The target was a DUF4258 domain-containing protein from Polaribacter.

Target sequence: MLIKRIGYYLVGLSIGSVAVYFFWQKKDASFDYGMDARTLKTIRIRKRLFSEEAKIAMEKYNIDTLKISTILYTGDVDFGKGNPRQKPCAEYYVTGKKELENVNLIIKRCDSTATIEKVIVD

Starting nanobody (VHH), numbered sequentially along the chain: QVQLQESGGGLVQAGGSLRLSCKASGIILSNYVNTWYRQAPGKERELVALIKPSGSTSTVDSVKGRFTISRDNVQNTVYLEMNNLKPEDTAVYYCNAYDQLTKTEYWGQGTQVTVSS

Backbone model:
């Protein structure tokens, strides 16, 4: 009977630990996603422009404006890349998710405009 | 084996002209999106011009009106005709072939273009 009770405690501890780890990971992902979403919203609300280099890369890799918009809604901002504090216009590096995970954007955000400067496909 | 071989680079004075060639073996270039890139020392590689299987072309603004991309399907060769060259055009120029269906991509080794003032 003691071995069974110890087994139940160990199973409970294991399940609890997995749940805490999963929640902690999900909270960290949710926090990062929230910061990314705020930055991406500032980009989305601006007049959207495309550089000629970006347009040609989109043409080459068959990336339409719907895919660009999807990245700007659900993508990942890598704050370690780009120049987020650059003035007068910030520069952001944004990576797509899921089927767009190989698509990266370099975006110049100014007061009234957001320009997709480069589209990089890995 | 697939190979893209660039040629036609060299030293030229500002205002001069060069024609780059990219001859392919192992693939048929007209089935690919063909792109010229360039990379100046200490700078990132940049897209210059593109020609689609359809023959439709696109060129970046910095070289529009001066550079023309074309393809000879019989010779299996893509060209970049460069006119009114400027010192800022100095770079290694790379030929690229991309299959939009299979996502297969091939690169040449590059050819040096140097424009002196």
């Amino acid at each position: 009977m003691l071995i069974k009770r110890i087994g139940y405690y160990l199973v409970g501890l294991s399940i609890g630990s997995v749940a805490v780890y999963f929640f902690w990971q999900k909270k960290d992902a949710s926090f990062d996603y929230g910061m990314d979403a705020r930055t991406l919203k500032t980009i989305r609300i601006r007049k959207r422009l495309f550089s000629e280099e970006a347009k040609i890369a989109m043409e080459k890799y068959n990336i339409d404006t719907l895919k660009i918009s999807t990245i700007l809604y659900t993508g990942d901002v890598d704050f370690g890349k780009g120049n987020p504090r650059q003035k007068p216009c910030a520069e952001y590096y944004v990576t797509g998710k899921k089927e767009l995970e190989n698509v990266n954007l370099i975006i110049k955000r100014c007061d009234s405009t957001a320009t997709i400067e480069k589209v990089i496909v890995d | 084996q697939v190979q893209l071989q660039e040629s036609g680079g060299g030293l030229v004075q500002a205002g001069g002209s060069l024609r780059l060639s990219c001859k392919a073996s192992g693939i048929i270039l007209s089935n690919y999106v063909n792109t010229w890139y360039r990379q100046a020392p200490g700078k990132e590689r940049e897209l210059v011009a593109l020609i689609k299987p359809s023959g439709s072309t696109s060129t970046v603004d910095s070289v529009k009106g001066r550079f023309t991309i074309s393809r000879d399907n019989v010779q299996n060769t893509v060209y970049l005709e460069m006119n009114n060259l400027k010192p800022e055009d100095t770079a290694v120029y790379y030929c690229n072939a991309y299959d939009q269906l299979t996502k297969t991509e091939y690169w040449g080794q590059g050819t040096q273009v140097t424009v002196s003032s």

All structures and effects on binding described here were computed rather than measured.

The first mutant, Y98M, was predicted to diminish binding greatly. In the starting design, CDR3 residue Tyr98 lay against Lys60 and Tyr61 on a target helix. With methionine, the complex could not be modelled reliably. A flexible chain may have been a poor substitute for a flat ring beside those side chains.

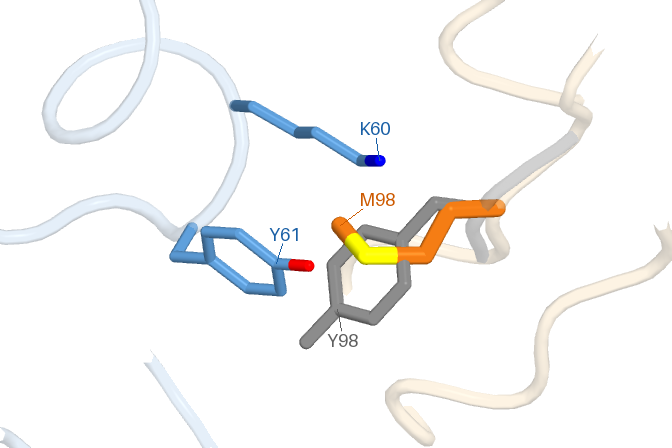
Y98M beside target Lys60 and Tyr61, with the old side chain in gray, the new one in orange and target residues in blue. Dashes in these pictures mark polar contacts in a single prediction; the description keeps to bonds found in a majority of the models.

D99S, also in CDR3, ranked higher than the starting design and became the incumbent. Neither aspartate nor serine made lasting contact with the target, so the contacts did not explain the gain. Removing a negative charge may have helped near an acidic helix, or the loop's shape may have shifted.

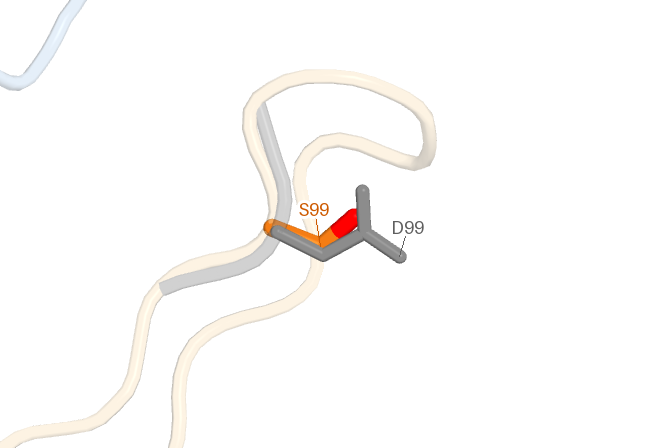
D99S, with no target residue close enough to be drawn.

V33P in CDR1, combined with the reversion S99D, ranked far lower than the incumbent. Val33 had rested against target Lys60, which proline only grazed, and position 99 stayed clear of the target. The binder also lost the salt bridges from its Glu44 to target Lys118 and from its Lys52 to target Glu59. Proline may have distorted the backbone, although undoing the Ser99 gain probably contributed too.

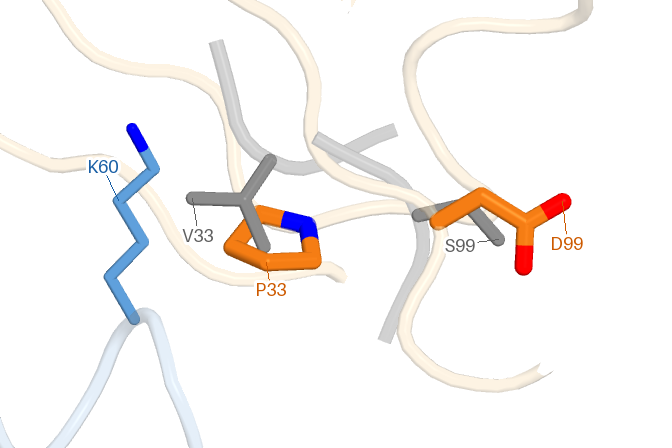
V33P and S99D, shown with target Lys60.

Two CDR3 replacements, N96E and Q100R, were together predicted to diminish binding sharply. Glu96 turned the hydrogen bond between Asn96 and target Lys60 into a salt bridge. Gln100 had bonded to the target backbone at Glu59 and Lys60, whereas Arg100 kept the Glu59 bond and leaned on Asn62. Meanwhile, binder Glu105 lost its salt bridge to Lys60 and its hydrogen bond to Tyr61, and binder Val60 left target Glu53. The new acid may have competed with Glu105 for the lysine, but neither replacement was tested alone.

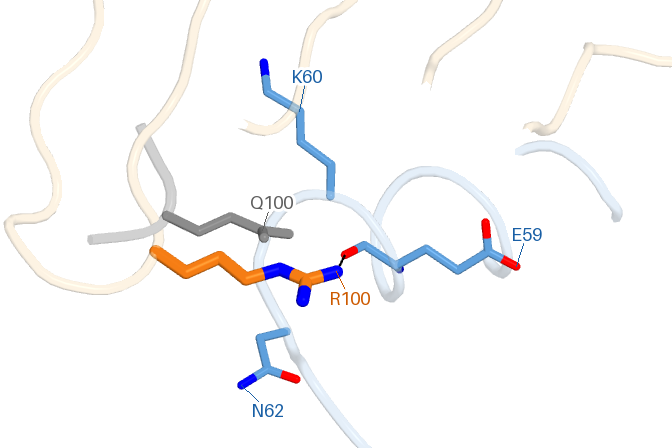
Q100R near target Glu59, Lys60 and Asn62.

Y98R ranked far below the incumbent. As with methionine, giving up the tyrosine's contact with target Lys60 and Tyr61 left no dependable model of the complex. Arginine might have been repelled by the lysine, but the explanation that fitted both mutants was the missing aromatic side chain.

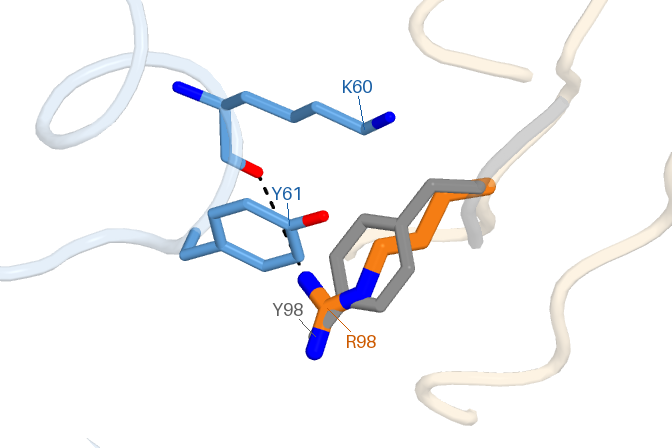
Y98R beside target Lys60 and Tyr61.

The CDR2 pair L50V and S58E was predicted to diminish binding by a large margin. Leu50 had spanned target Ile56 and Lys60, while the shorter valine reached only Ile56. Glu58 still touched Ile56, but put a negative charge beside target Glu59, where serine had made a hydrogen bond. Binder Thr35 gained a hydrogen bond to Lys60, and the Glu44 salt bridge to target Lys118 disappeared. Reduced packing and charge repulsion were both plausible causes.

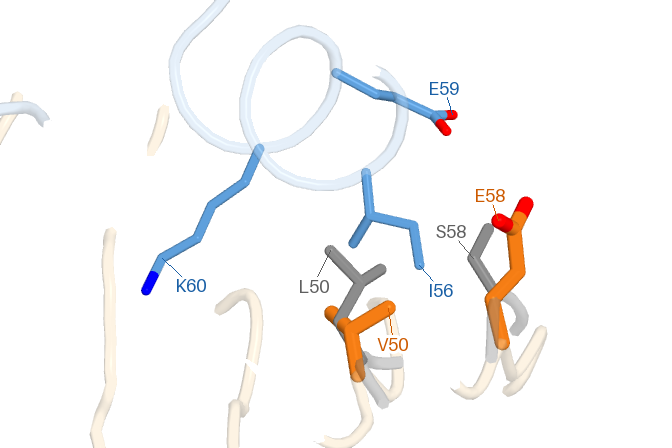
L50V and S58E with target Ile56, Glu59 and Lys60.

A mutant carrying V33I and S99D ranked about level with the incumbent, which was retained. Isoleucine lay against target Lys60 as valine had, and position 99 again made no lasting contact. Binder Thr35 gained a hydrogen bond to Lys60, while binder Lys52 stopped packing against target Glu59, Ser58 lost its bond to that residue, and the bridge to target Lys118 was lost. Since Asp99 alone had ranked below Ser99, isoleucine may have offset the reversion, and it was clearly better tolerated than proline.

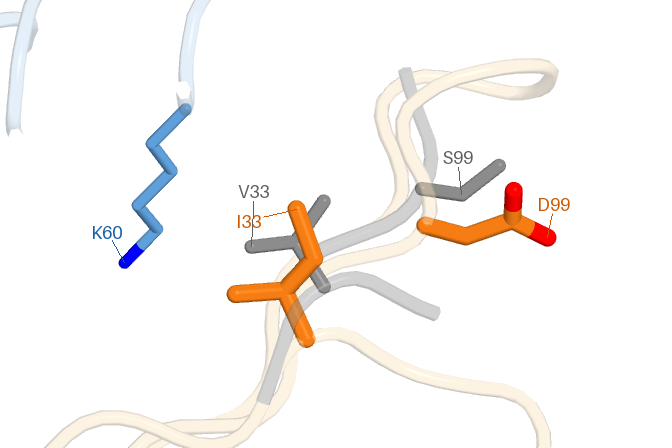
V33I and S99D, shown with target Lys60.

T35K in CDR1 with S58G in CDR2 ranked much lower. Thr35 had been at the edge of contact with target Lys60, and Ser58 had touched Ile56 and hydrogen-bonded to Glu59. The mutant gave no trustworthy binding arrangement. Lysine would have brought a long, positive side chain toward Lys60, and glycine removed the serine side chain altogether, so either could have been responsible.

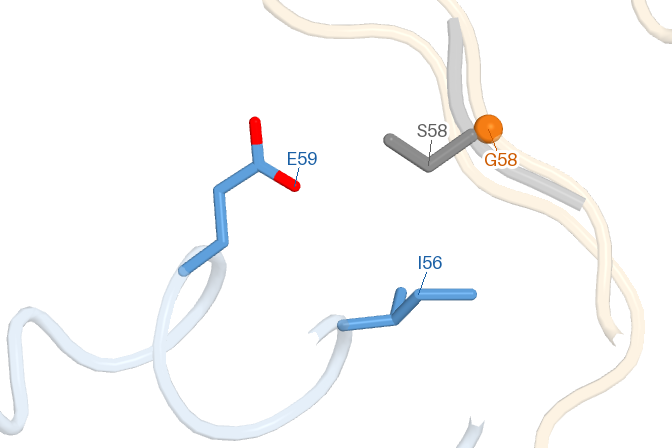
S58G laid onto the earlier design's pose, with target Ile56 and Glu59.

On its own, S58R was predicted to leave binding essentially unchanged and was not carried forward. Arginine kept the contact with target Ile56 and exchanged the serine's hydrogen bond for salt bridges to Glu52 and Glu59. Its charge suited this acidic stretch, but exposed salt bridges often gain little once the costs of shedding water and ordering a long side chain are paid.

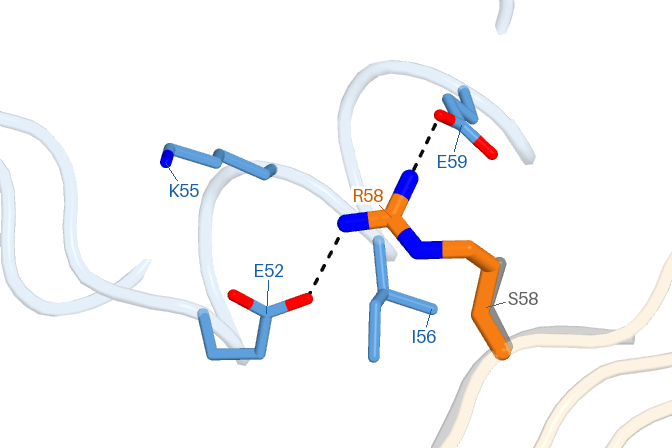
S58R among target Glu52, Lys55, Ile56 and Glu59.

Combining L50K and S58Y in CDR2 was predicted to diminish binding severely. Leu50 had covered target Ile56 and Lys60, with Ser58 alongside at Ile56 and Glu59, and no credible pose remained once both were replaced. Lysine would have placed a charge on a hydrophobic contact and near Lys60, while tyrosine may have crowded the helix. Their effects could not be separated.

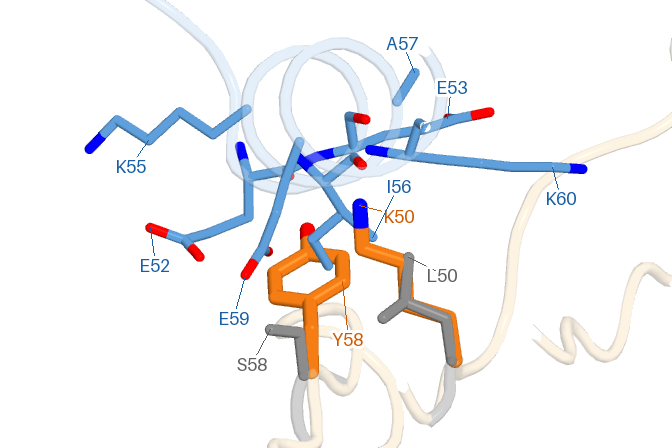
L50K and S58Y laid onto the earlier design's pose, along the target helix including Ile56, Glu59 and Lys60.

With S54D in CDR2, the ranking hardly moved and the incumbent stayed. Neither serine nor aspartate engaged the target consistently, which probably explained why the added charge mattered so little.

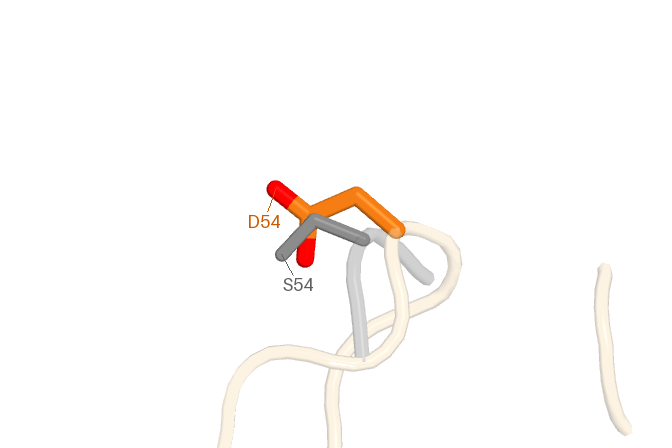
S54D, with no target residue near enough to be drawn.

The CDR1 replacements L29F and V33N were predicted to boost binding, and this mutant became the incumbent. Position 29 made no lasting target contact with either side chain. Asn33 traded the valine's packing against target Lys60 for a hydrogen bond to that residue's backbone. Binder Thr35 now both hydrogen-bonded to Lys60 and lay against it, and Leu50 extended its contact to target Glu59. A closer polar fit around the lysine was a plausible reason, although Phe29 could have helped by shaping the loop.

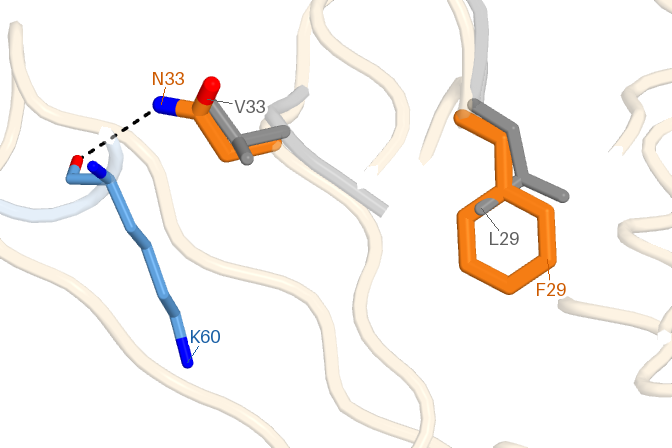
L29F and V33N, shown with target Lys60.

T35E in CDR1 and Q100W in CDR3 together ranked far lower than the new incumbent. Thr35 had been packed against and bonded to target Lys60, and in that model Gln100 rested on Asn62. The mutant could not be placed on the target with confidence. Glutamate offered the lysine an opposite charge but may have been too long for the space, and the bulky tryptophan may also have disturbed the fit.

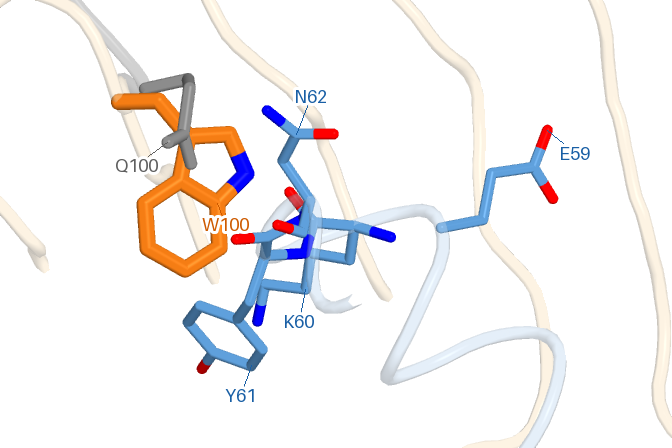
Q100W laid onto the earlier design's pose, near target Glu59, Lys60, Tyr61 and Asn62.

Predicted binding diminished with the conservative CDR2 replacement L50I. Isoleucine kept the leucine's contacts with target Ile56 and Lys60 but not with Glu59. Binder Thr35 no longer packed against Lys60, and Ser58 lost its hydrogen bond to Glu59. Because the two side chains were of equal size, the result pointed to shape, with branching next to the backbone apparently fitting less well.

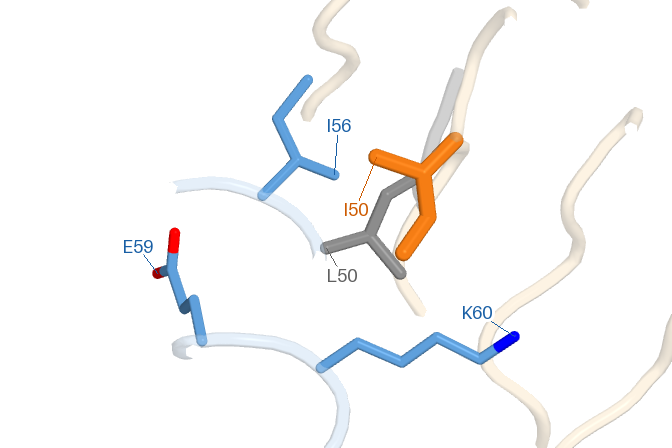
L50I against target Ile56, Glu59 and Lys60.

L50W with S58R, both in CDR2, ranked lower than the incumbent. Tryptophan reached target Ile56, Glu59 and Lys60 just as leucine had, and Arg58 again replaced the serine's hydrogen bond with salt bridges to Glu52 and Glu59. Binder Glu44 gained contact with target Ile106, and Gln100 with Lys60. However, packing was lost between binder Thr35 and Lys60, binder Leu47 and Ala57, and binder Lys52 and Glu59. Since S58R had been neutral in an earlier background, the large ring was the likelier cause, perhaps by displacing its neighbors.

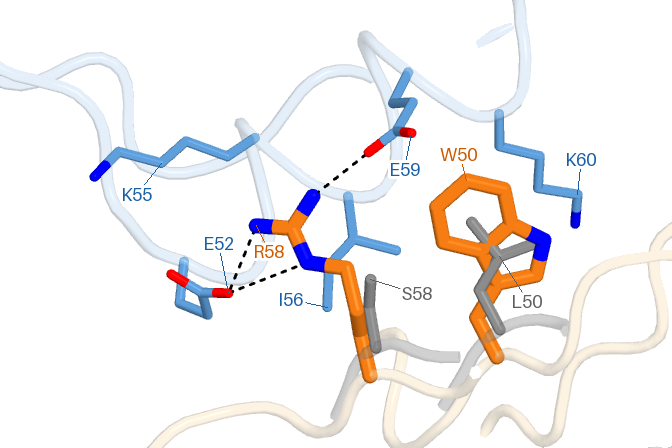
L50W and S58R with target Glu52, Ile56, Glu59 and Lys60.

S58R in CDR2 paired with L101R in CDR3 was predicted to boost binding, and both replacements were kept. Where serine had touched target Ile56 and hydrogen-bonded to Glu59, Arg58 lay against both and formed salt bridges to Glu52 and Glu59. Position 101 made no lasting target contact before or after. Binder Asn33 added packing against target Lys60, while Leu50 lost touch with Glu59. Extra positive charge may have complemented the acidic helix, but neither replacement was tested alone in this background, so the gain belonged to the pair.

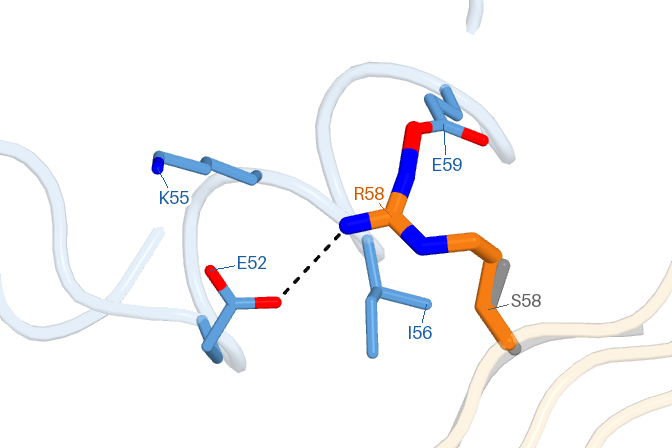
S58R beside target Glu52, Lys55, Ile56 and Glu59.

That mutant was the best design overall. It carried L29F, V33N, S58R, D99S and L101R, ranked far higher than the starting nanobody, and had a confidently predicted interface.

Final sequence: QVQLQESGGGLVQAGGSLRLSCKASGIIFSNYNNTWYRQAPGKERELVALIKPSGSTRTVDSVKGRFTISRDNVQNTVYLEMNNLKPEDTAVYYCNAYSQRTKTEYWGQGTQVTVSS

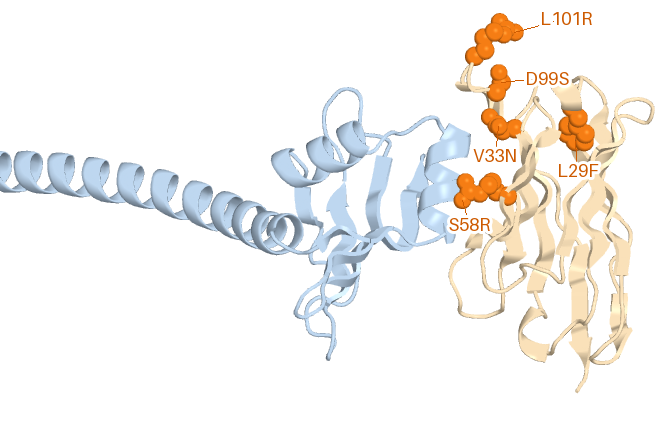
The whole final complex, with the target in pale blue, the binder in pale orange and the side chains that differ from the start as orange spheres.

The predictions favored a binder that enclosed target Lys60, near the end of the helix running from Glu52 to Tyr61. Binder Thr35, Tyr37 and Asn96 supplied hydrogen bonds to it, Glu105 supplied the opposite charge, and Asn33 and Gln100 bonded to the target backbone. Aromatic Tyr98 covered Lys60 and Tyr61. Further along the helix, the models favored hydrophobic side chains, with binder Leu50 on Ile56 and Lys60, Leu47 on Glu53, Ile56 and Ala57, and Val60 on Glu53. Target Glu52 and Glu59 accommodated positive partners in binder Arg58 and Lys52, though serine did about as well at position 58 when compared directly. Binder Glu44 paired with Lys118 on a target strand, a contact lost in one mutant without an overall penalty.

Away from direct contact, the predictions favored serine over aspartate at binder position 99. They argued most clearly against exchanging Tyr98 for methionine or arginine, or Leu50 for isoleucine. With less certainty, because these came in pairs, they disfavored proline at position 33, long charged side chains at 35, an extra acid at 96, larger side chains at 100, valine, lysine or tryptophan at 50, and glutamate, glycine or tyrosine at 58.